Student: The target is a DNA-entry nuclease from Paenibacillaceae.

Target sequence: MQGDGVRYDRYNRMLYHPDYHPNQGKPYTTKENAYLCKHYIRGQVKTLALDMGRTEHSIRQHVNELRRLGQFDHYKSMVFKDE

Starting binder: GSELTYNIGGVEIEIDDDQSAKEIIALVTLLEKYAPKEVQKEAFKEIEEKFKSGSFKEFAKVVKEILEEGLKEAAKAKGVSPDEFIKKFDKLIQ

Here is the predicted structure of the unmutated complex.
């Protein structure tokens, strides 16, 4: 399981690795929150976590916090403006 | 092109300042949770009436002021100290 230097927890979620998670530990920006809330879909969290450069655990924990604070739907409703 | 817009009171507000976006979302969250519906409607109506260009640099400050006044009205209506809302706001903008 660790033959390539990548380690996993008991739920088969990738643990912190600097090459895969360059944004781990950084505060979430508004754009990140909007992107996260729009793409947080069951079965797709592993892909989302890699896209955002954060561990799956961190993504799930942050979504739980945004929901607890009542902010998840507000961030999800934001629209990215194309120029 | 990766700017964000946020719909509030039927008006799309451009948000290109991360801190202001977090503050506006926190103020809306508190207003919706704690303010009487009449206070909410008046705040959103005022935002719509003040909207002209949609520029975040000018309009975001006006939006924040309107939402803050709505929260002061909500605190007065519930008999709750402003300090309670300040603590809740600070928690939401972390």
């Amino acid at each position: 399981m660790q033959g390539d230097g990548v380690r996993y927890d008991r739920y088969n979620r990738m643990l912190y690795h600097p090459d895969y998670h360059p944004n781990q530990g950084k505060p979430y920006t508004t754009k990140e929150n909007a992107y996260l809330c729009k793409h947080y879909i069951r079965g797709q969290v592993k892909t989302l976590a890699l896209d955002m450069g954060r561990t799956e655990h961190s993504i799930r924990q942050h979504v739980n916090e945004l929901r607890r604070l009542g902010q998840f739907d507000h961030y999800k409703s934001m629209v990215f403006k194309d120029e | 092109g990766s700017e964000l817009t946020y719909n509030i009171g039927g008006v799309e507000i451009e948000i290109d300042d991360d801190q202001s976006a977090k503050e506006i979302i926190a103020l809306v969250t508190l207003l919706e949770k704690y303010a009487p519906k009449e206070v909410q409607k008046e705040a959103f109506k005022e935002i719509e009436e003040k909207f002209k260009s949609g520029s975040f640099k000018e309009f975001a400050k006006v939006v924040k002021e309107i939402l803050e006044e709505g929260l002061k009205e909500a605190a007065k209506a519930k008999g709750v100290s402003p300090d309670e809302f300040i603590k809740k706001f600070d928690k939401l903008i972390q």

Tutor: All structures and binding changes discussed here are computed predictions, with no laboratory measurement behind them.

Student: The binder's Ile25, in its first helix, rests against the target's Gln71, His74, Tyr75 and Met78. How does Ile25 to Val change binding?

Tutor: It is predicted to boost binding, so this mutant becomes the reference. Valine keeps only the target's Gln71 and Tyr75. A smaller hydrophobic side chain may sit more comfortably here, though the contacts alone don't explain the gain.

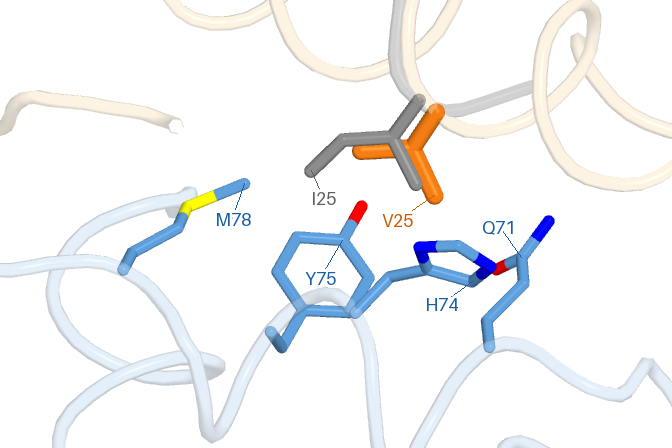
Ile25 to Val beside the target's Gln71, His74, Tyr75 and Met78, with the old side chain gray, the new one orange and target residues blue. The close-ups each come from a single predicted structure, whose polar contacts are dashed; the text follows the consensus of the predictions, so the two can differ.

Student: The binder's Glu3 pairs backbones with the target's Lys81, Asp18 hydrogen-bonds to the target's Thr30, and Val28 grazes the target's His74. What happens to affinity with Glu3 to Gln, Asp18 to Gln and Val28 to Leu?

Tutor: Predicted affinity falls sharply, and no reliable complex emerges. Glutamine may disturb the hydrogen bonds made by the shorter, charged Asp18, but any of the three substitutions could contribute.

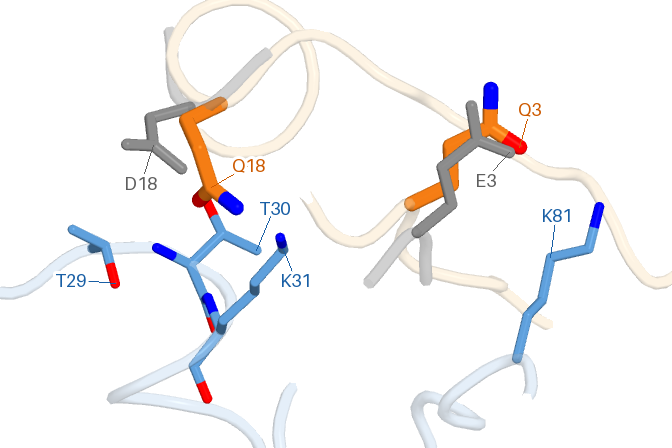
Glu3 to Gln and Asp18 to Gln, overlaid on the reference pose near the target's Thr29, Thr30, Lys31 and Lys81.

Student: Would you expect Leu4 to Glu with Asp18 to Glu to loosen the hold? Leu4, in a binder loop, nestles among the target's Thr30, Lys31, Ala34, Met78 and Phe80, while Asp18 bonds to that same threonine.

Tutor: Yes, the modelled hold loosens greatly, leaving the binder's placement uncertain. A charge in leucine's largely greasy niche is probably costly, and lengthening Asp18 may hurt too.

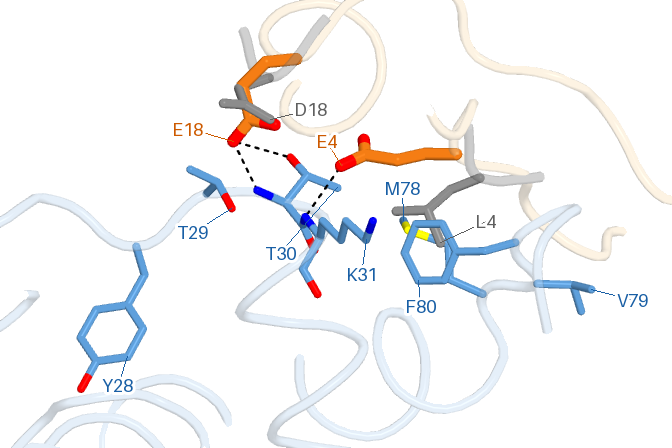
Leu4 to Glu and Asp18 to Glu, with the target's Thr29, Thr30, Lys31, Met78 and Phe80.

Student: Tyr6, on the binder's first strand, hydrogen-bonds to the target's His74 and lies against both it and Met78. Does the Tyr6 to Ile mutant bind less or more avidly than the reference?

Tutor: Less avidly, in the prediction. Isoleucine retains the target's Met78 but loses His74, and several other binder contacts slip. Tyrosine's ring and hydroxyl seem useful for reaching the histidine.

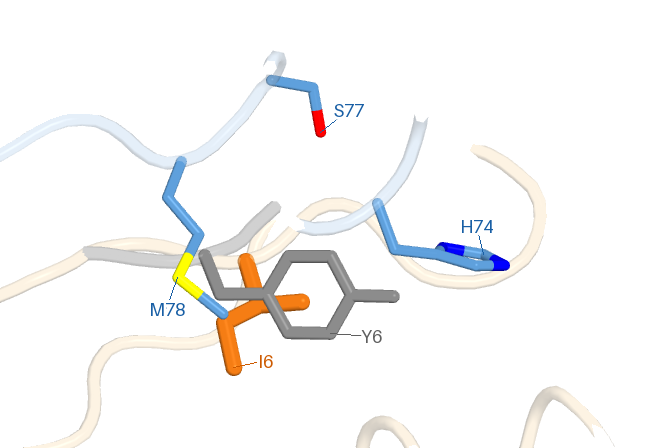
Tyr6 to Ile near the target's His74, Ser77 and Met78.

Student: How do Ser2 to Leu and Thr29 to Val affect binding? The binder's Ser2 only brushes the target's Lys31, and the binder's Thr29, in the first helix, skims the target's Leu69, Gly70, Gln71 and His74.

Tutor: They boost computed binding, and both enter the reference. Leu2 now leans on the target's Thr30, while Val29 settles against the target's Gly70, Gln71 and His74. Replacing hydroxyl-bearing side chains with hydrophobic ones plausibly improves packing, though the credit can't be divided.

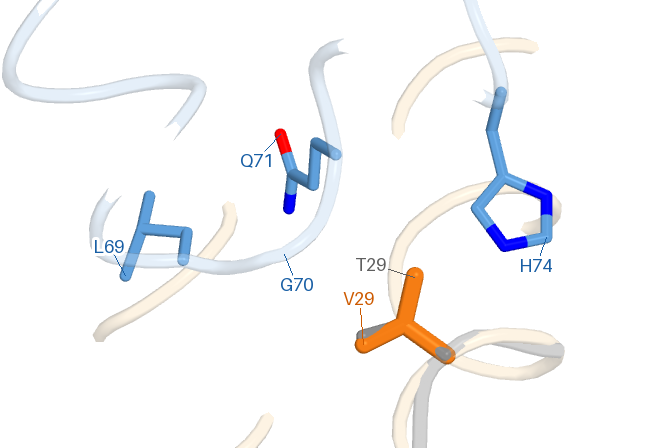
Thr29 to Val in the binder, facing the target's Leu69, Gly70, Gln71 and His74.

Student: What happens to affinity with Val29 to Lys and Leu92 to Trp? Val29 has the contacts you just named, and Leu92, in the binder's fourth helix, touches the target's Leu69.

Tutor: Predicted affinity drops steeply, with no dependable docking arrangement. A long, charged lysine may not suit valine's snug site, or tryptophan may crowd the target.

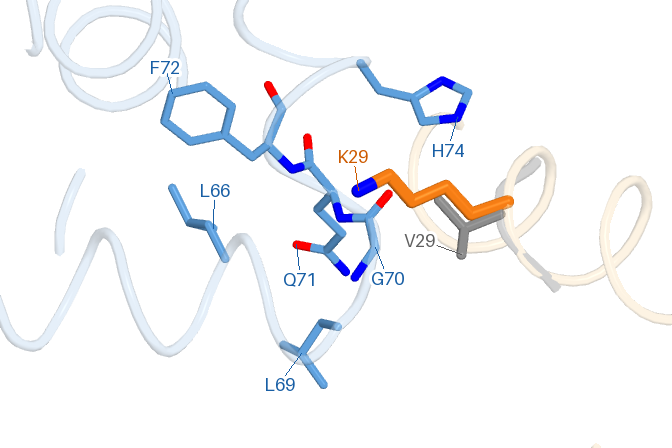
Val29 to Lys, superimposed on the reference pose by the target's Leu69, Gly70, Gln71 and His74.

Student: Would Ala26 to Ile with Leu92 to Phe loosen the hold? The binder's Ala26 just reaches the target's Gln71, and Leu92 rests on the target's Leu69.

Tutor: No, the modelled hold is about the same, and the reference stays. Ile26 still hardly meets the glutamine, and Phe92 has no lasting target contact. The Leu92 contact may be dispensable, unless the substitutions offset each other.

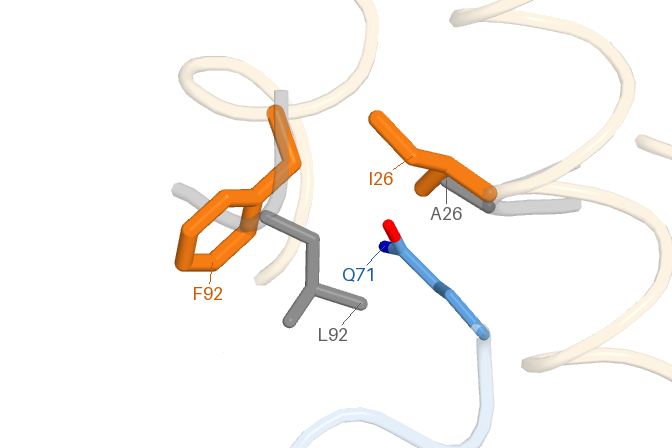
Ala26 to Ile and Leu92 to Phe near the target's Gln71, with the old binder laid onto the new pose.

Student: The binder's Tyr6 and Glu32 both hydrogen-bond to the target's His74. With Tyr6 to Phe and Glu32 to Met, is binding less or more avid?

Tutor: It is predicted to be far less avid, and the binder finds no convincing position. Neither replacement keeps the oxygen atoms that engage the histidine. Losing both bonds is a plausible cause, though their separate costs are unknown.

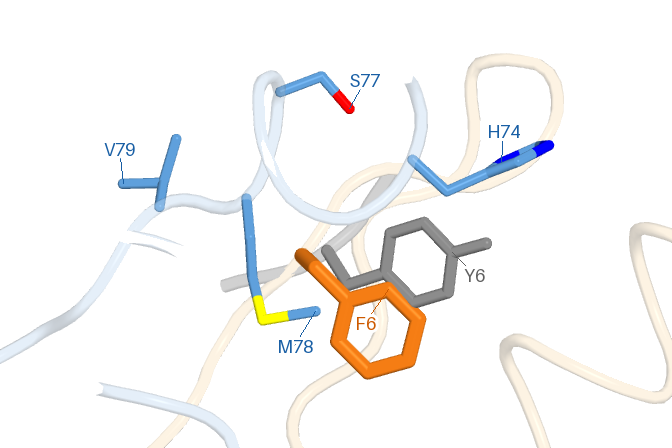
Tyr6 to Phe beside the target's His74, Ser77, Met78 and Val79.

Student: How do Thr5 to Arg, Lys22 to Trp and Val29 to Asn change binding? The binder's Thr5 pairs backbones with the target's Val79. Lys22 bonds to the backbone of the target's Tyr28 and touches its Thr29, while Val29 meets the target's Gly70, Gln71 and His74.

Tutor: They severely erode predicted binding, leaving no trustworthy pose. Tryptophan probably can't reproduce lysine's bond, and asparagine puts a polar group into a packing site, but no single cause stands out.

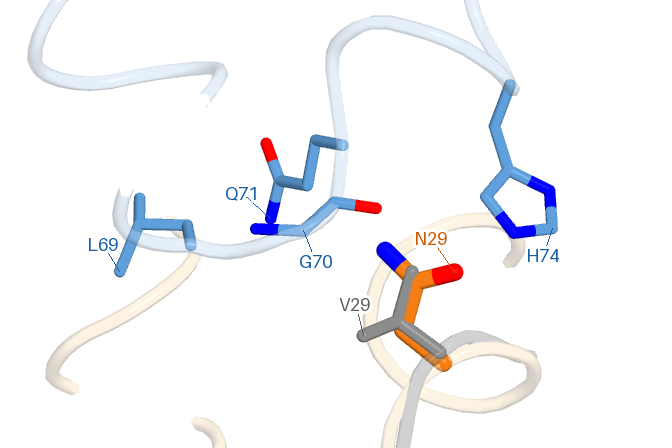
Val29 to Asn, placed on the reference pose near the target's Leu69, Gly70, Gln71 and His74.

Student: The binder's Leu4 fills the niche by the target's Met78 and Phe80, and Glu32 bonds to the target's His74. What do Leu4 to Phe and Glu32 to Val do to affinity?

Tutor: Computed affinity falls. Phe4 keeps the target's Thr30, Met78 and Phe80 but gives up Lys31 and Ala34, and Val32 makes no consistent contact. A rigid ring may fit less well than leucine, and the lost hydrogen bond may also matter.

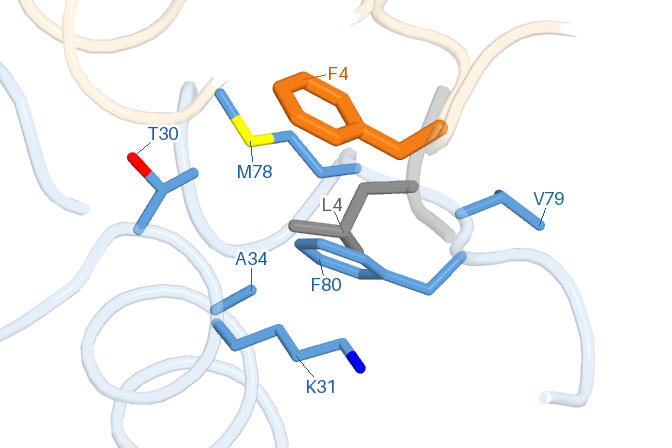
Leu4 to Phe among the target's Thr30, Lys31, Ala34, Met78 and Phe80.

Student: Would Val29 to Tyr alone loosen the hold, given that this binder valine sits against the target's Gly70, Gln71 and His74?

Tutor: Yes, the prediction is a looser hold. Tyrosine lies on the target's Leu69 and Gly70, giving up Gln71 and His74. The ring seems too large for valine's spot, which suggests that a compact side chain suits it.

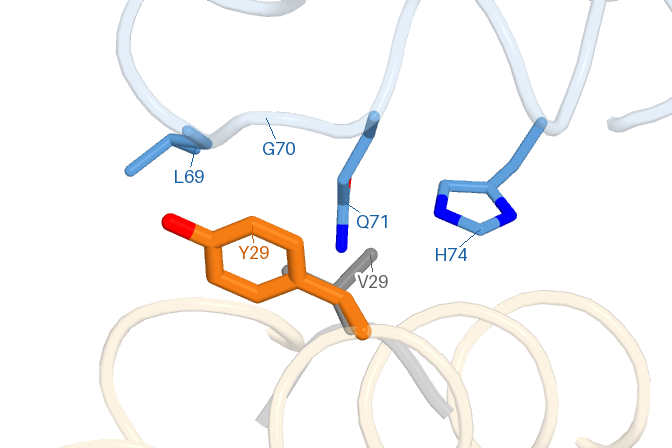
Val29 to Tyr with the target's Leu69, Gly70, Gln71 and His74.

Student: The binder's Thr5 holds the backbone of the target's Val79, and Lys22 engages the target's Tyr28 and Thr29. Is the mutant with Thr5 to Val and Lys22 to Glu less or more avid?

Tutor: Less avid, as modelled. Val5 preserves the backbone pairing and also touches the target's Lys81, whereas Glu22 loses both partners and merely skims the target's Tyr75. Glutamate can't donate a hydrogen bond as lysine does, so it is the likelier cause, though it isn't isolated.

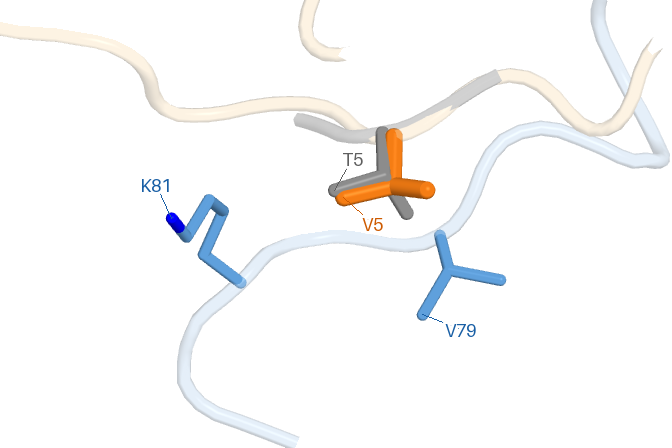
Thr5 to Val beside the target's Val79 and Lys81.

Student: What do Asp18 to Tyr and Lys22 to Phe do to binding? Both sit in the binder's first helix and touch the target's Thr29, with hydrogen bonds to the target's Thr30 and Tyr28 respectively.

Tutor: Predicted binding erodes badly, and no credible complex forms. Two bulky rings probably disrupt this cluster of polar contacts.

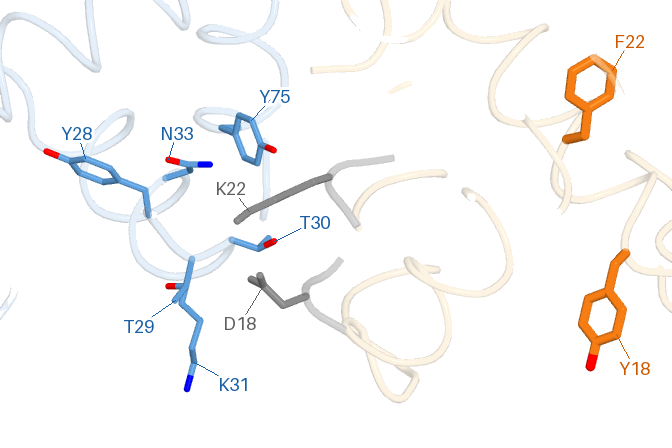
Asp18 to Tyr and Lys22 to Phe, overlaid on the reference pose near the target's Tyr28, Thr29 and Thr30.

Student: What happens to affinity when Asp18 to Thr accompanies Val29 to Tyr? The binder's Asp18 grips the target's Thr30, and Val29 adjoins the target's Gly70, Gln71 and His74.

Tutor: Computed affinity plunges, and the pose becomes unreliable. Val29 to Tyr alone costs less, so the threonine appears to add damage, perhaps because one hydroxyl can't replace aspartate's carboxylate.

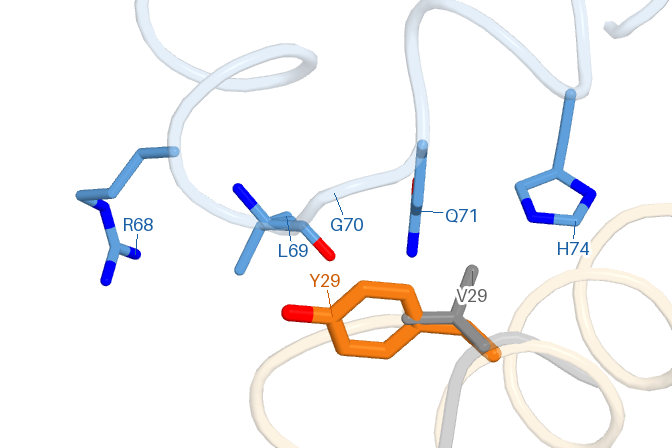
Val29 to Tyr, laid onto the reference pose by the target's Leu69, Gly70, Gln71 and His74.

Student: Would you expect Ile24 to Leu, Glu42 to Lys and Lys91 to Met to loosen the hold? These lie in the binder's first, second and fourth helices, and none consistently touches the target.

Tutor: No, they tighten the modelled hold, and all three join the reference. The new residues don't steadily touch the target either. Elsewhere, the binder's Val25 gains the target's His74, while Ile15 loses the target's Met78 and Val29 its Gly70. These shifts don't explain the improvement, which may be indirect.

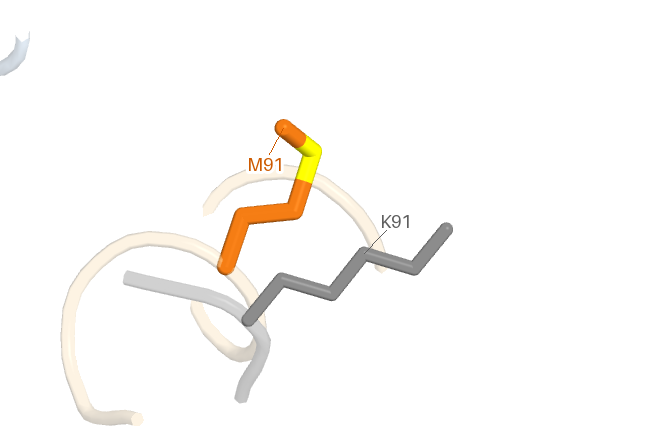
Lys91 to Met, with no target residue close enough to be drawn.

Student: The binder's Asp18 touches the target's Thr29 and hydrogen-bonds to both the side chain and backbone of its Thr30. With Asp18 to Glu alone, is binding less or more avid?

Tutor: Far less avid, by prediction. Yet glutamate keeps the charge and those contacts, so they don't account for the drop. Its extra carbon may strain the geometry. This substitution could also explain much of the loss seen alongside Leu4 to Glu.

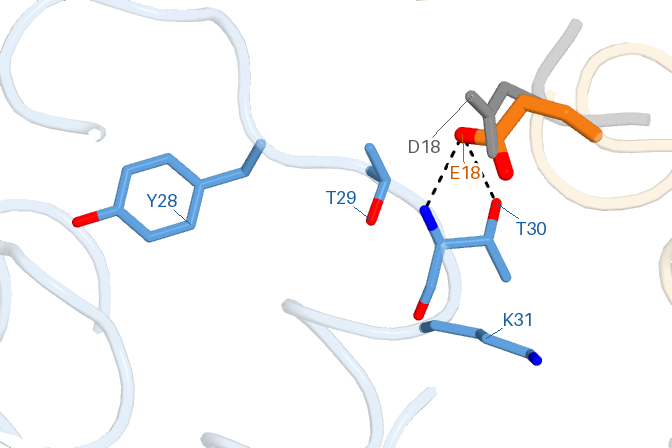
Asp18 to Glu beside the target's Tyr28, Thr29, Thr30 and Lys31.

Student: Which design comes out best overall?

Tutor: The one carrying Ser2 to Leu, Ile24 to Leu, Ile25 to Val, Thr29 to Val, Glu42 to Lys and Lys91 to Met. It is predicted to bind far better than the starting binder, with a confidently modelled interface.

Final binder: GLELTYNIGGVEIEIDDDQSAKELVALVVLLEKYAPKEVQKKAFKEIEEKFKSGSFKEFAKVVKEILEEGLKEAAKAKGVSPDEFIKKFDMLIQ

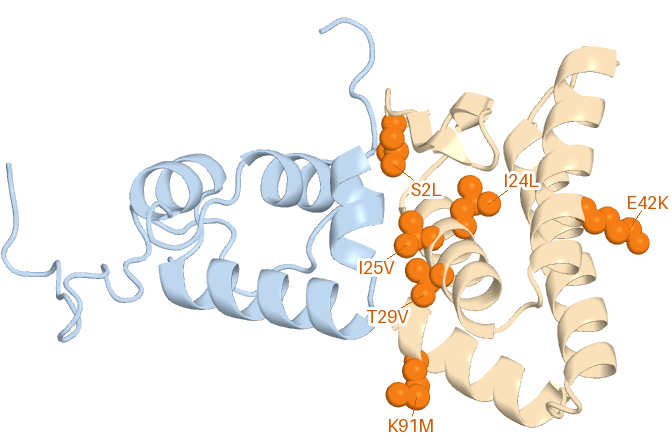
The whole final complex, with the target pale blue, the binder pale orange and side chains that differ from the start as orange spheres.

Student: What does this target want from a binder?

Tutor: The predictions favor backbone pairing of binder positions 3 and 5 with the target's Lys81 and Val79, plus a salt bridge from the binder's Glu14 to that lysine. Beside this pairing, they favor leucine at position 4 against the target's Met78 and Phe80, and tyrosine at 6 bonding to its His74.

At the target's Thr30, they favor aspartate at binder position 18, since every mutant replacing it fares far worse. Along the target's helix from Gln71 to Tyr75, they favor compact hydrophobic valines at binder positions 25 and 29.

They argue against lengthening Asp18, removing Tyr6's bond or putting a large ring at 29. More tentatively, because the evidence comes from combined substitutions, they discourage a charge or ring at 4, polar groups at 29, and replacing the binder's Lys22 or Glu32, although neither is among the final design's main contacts.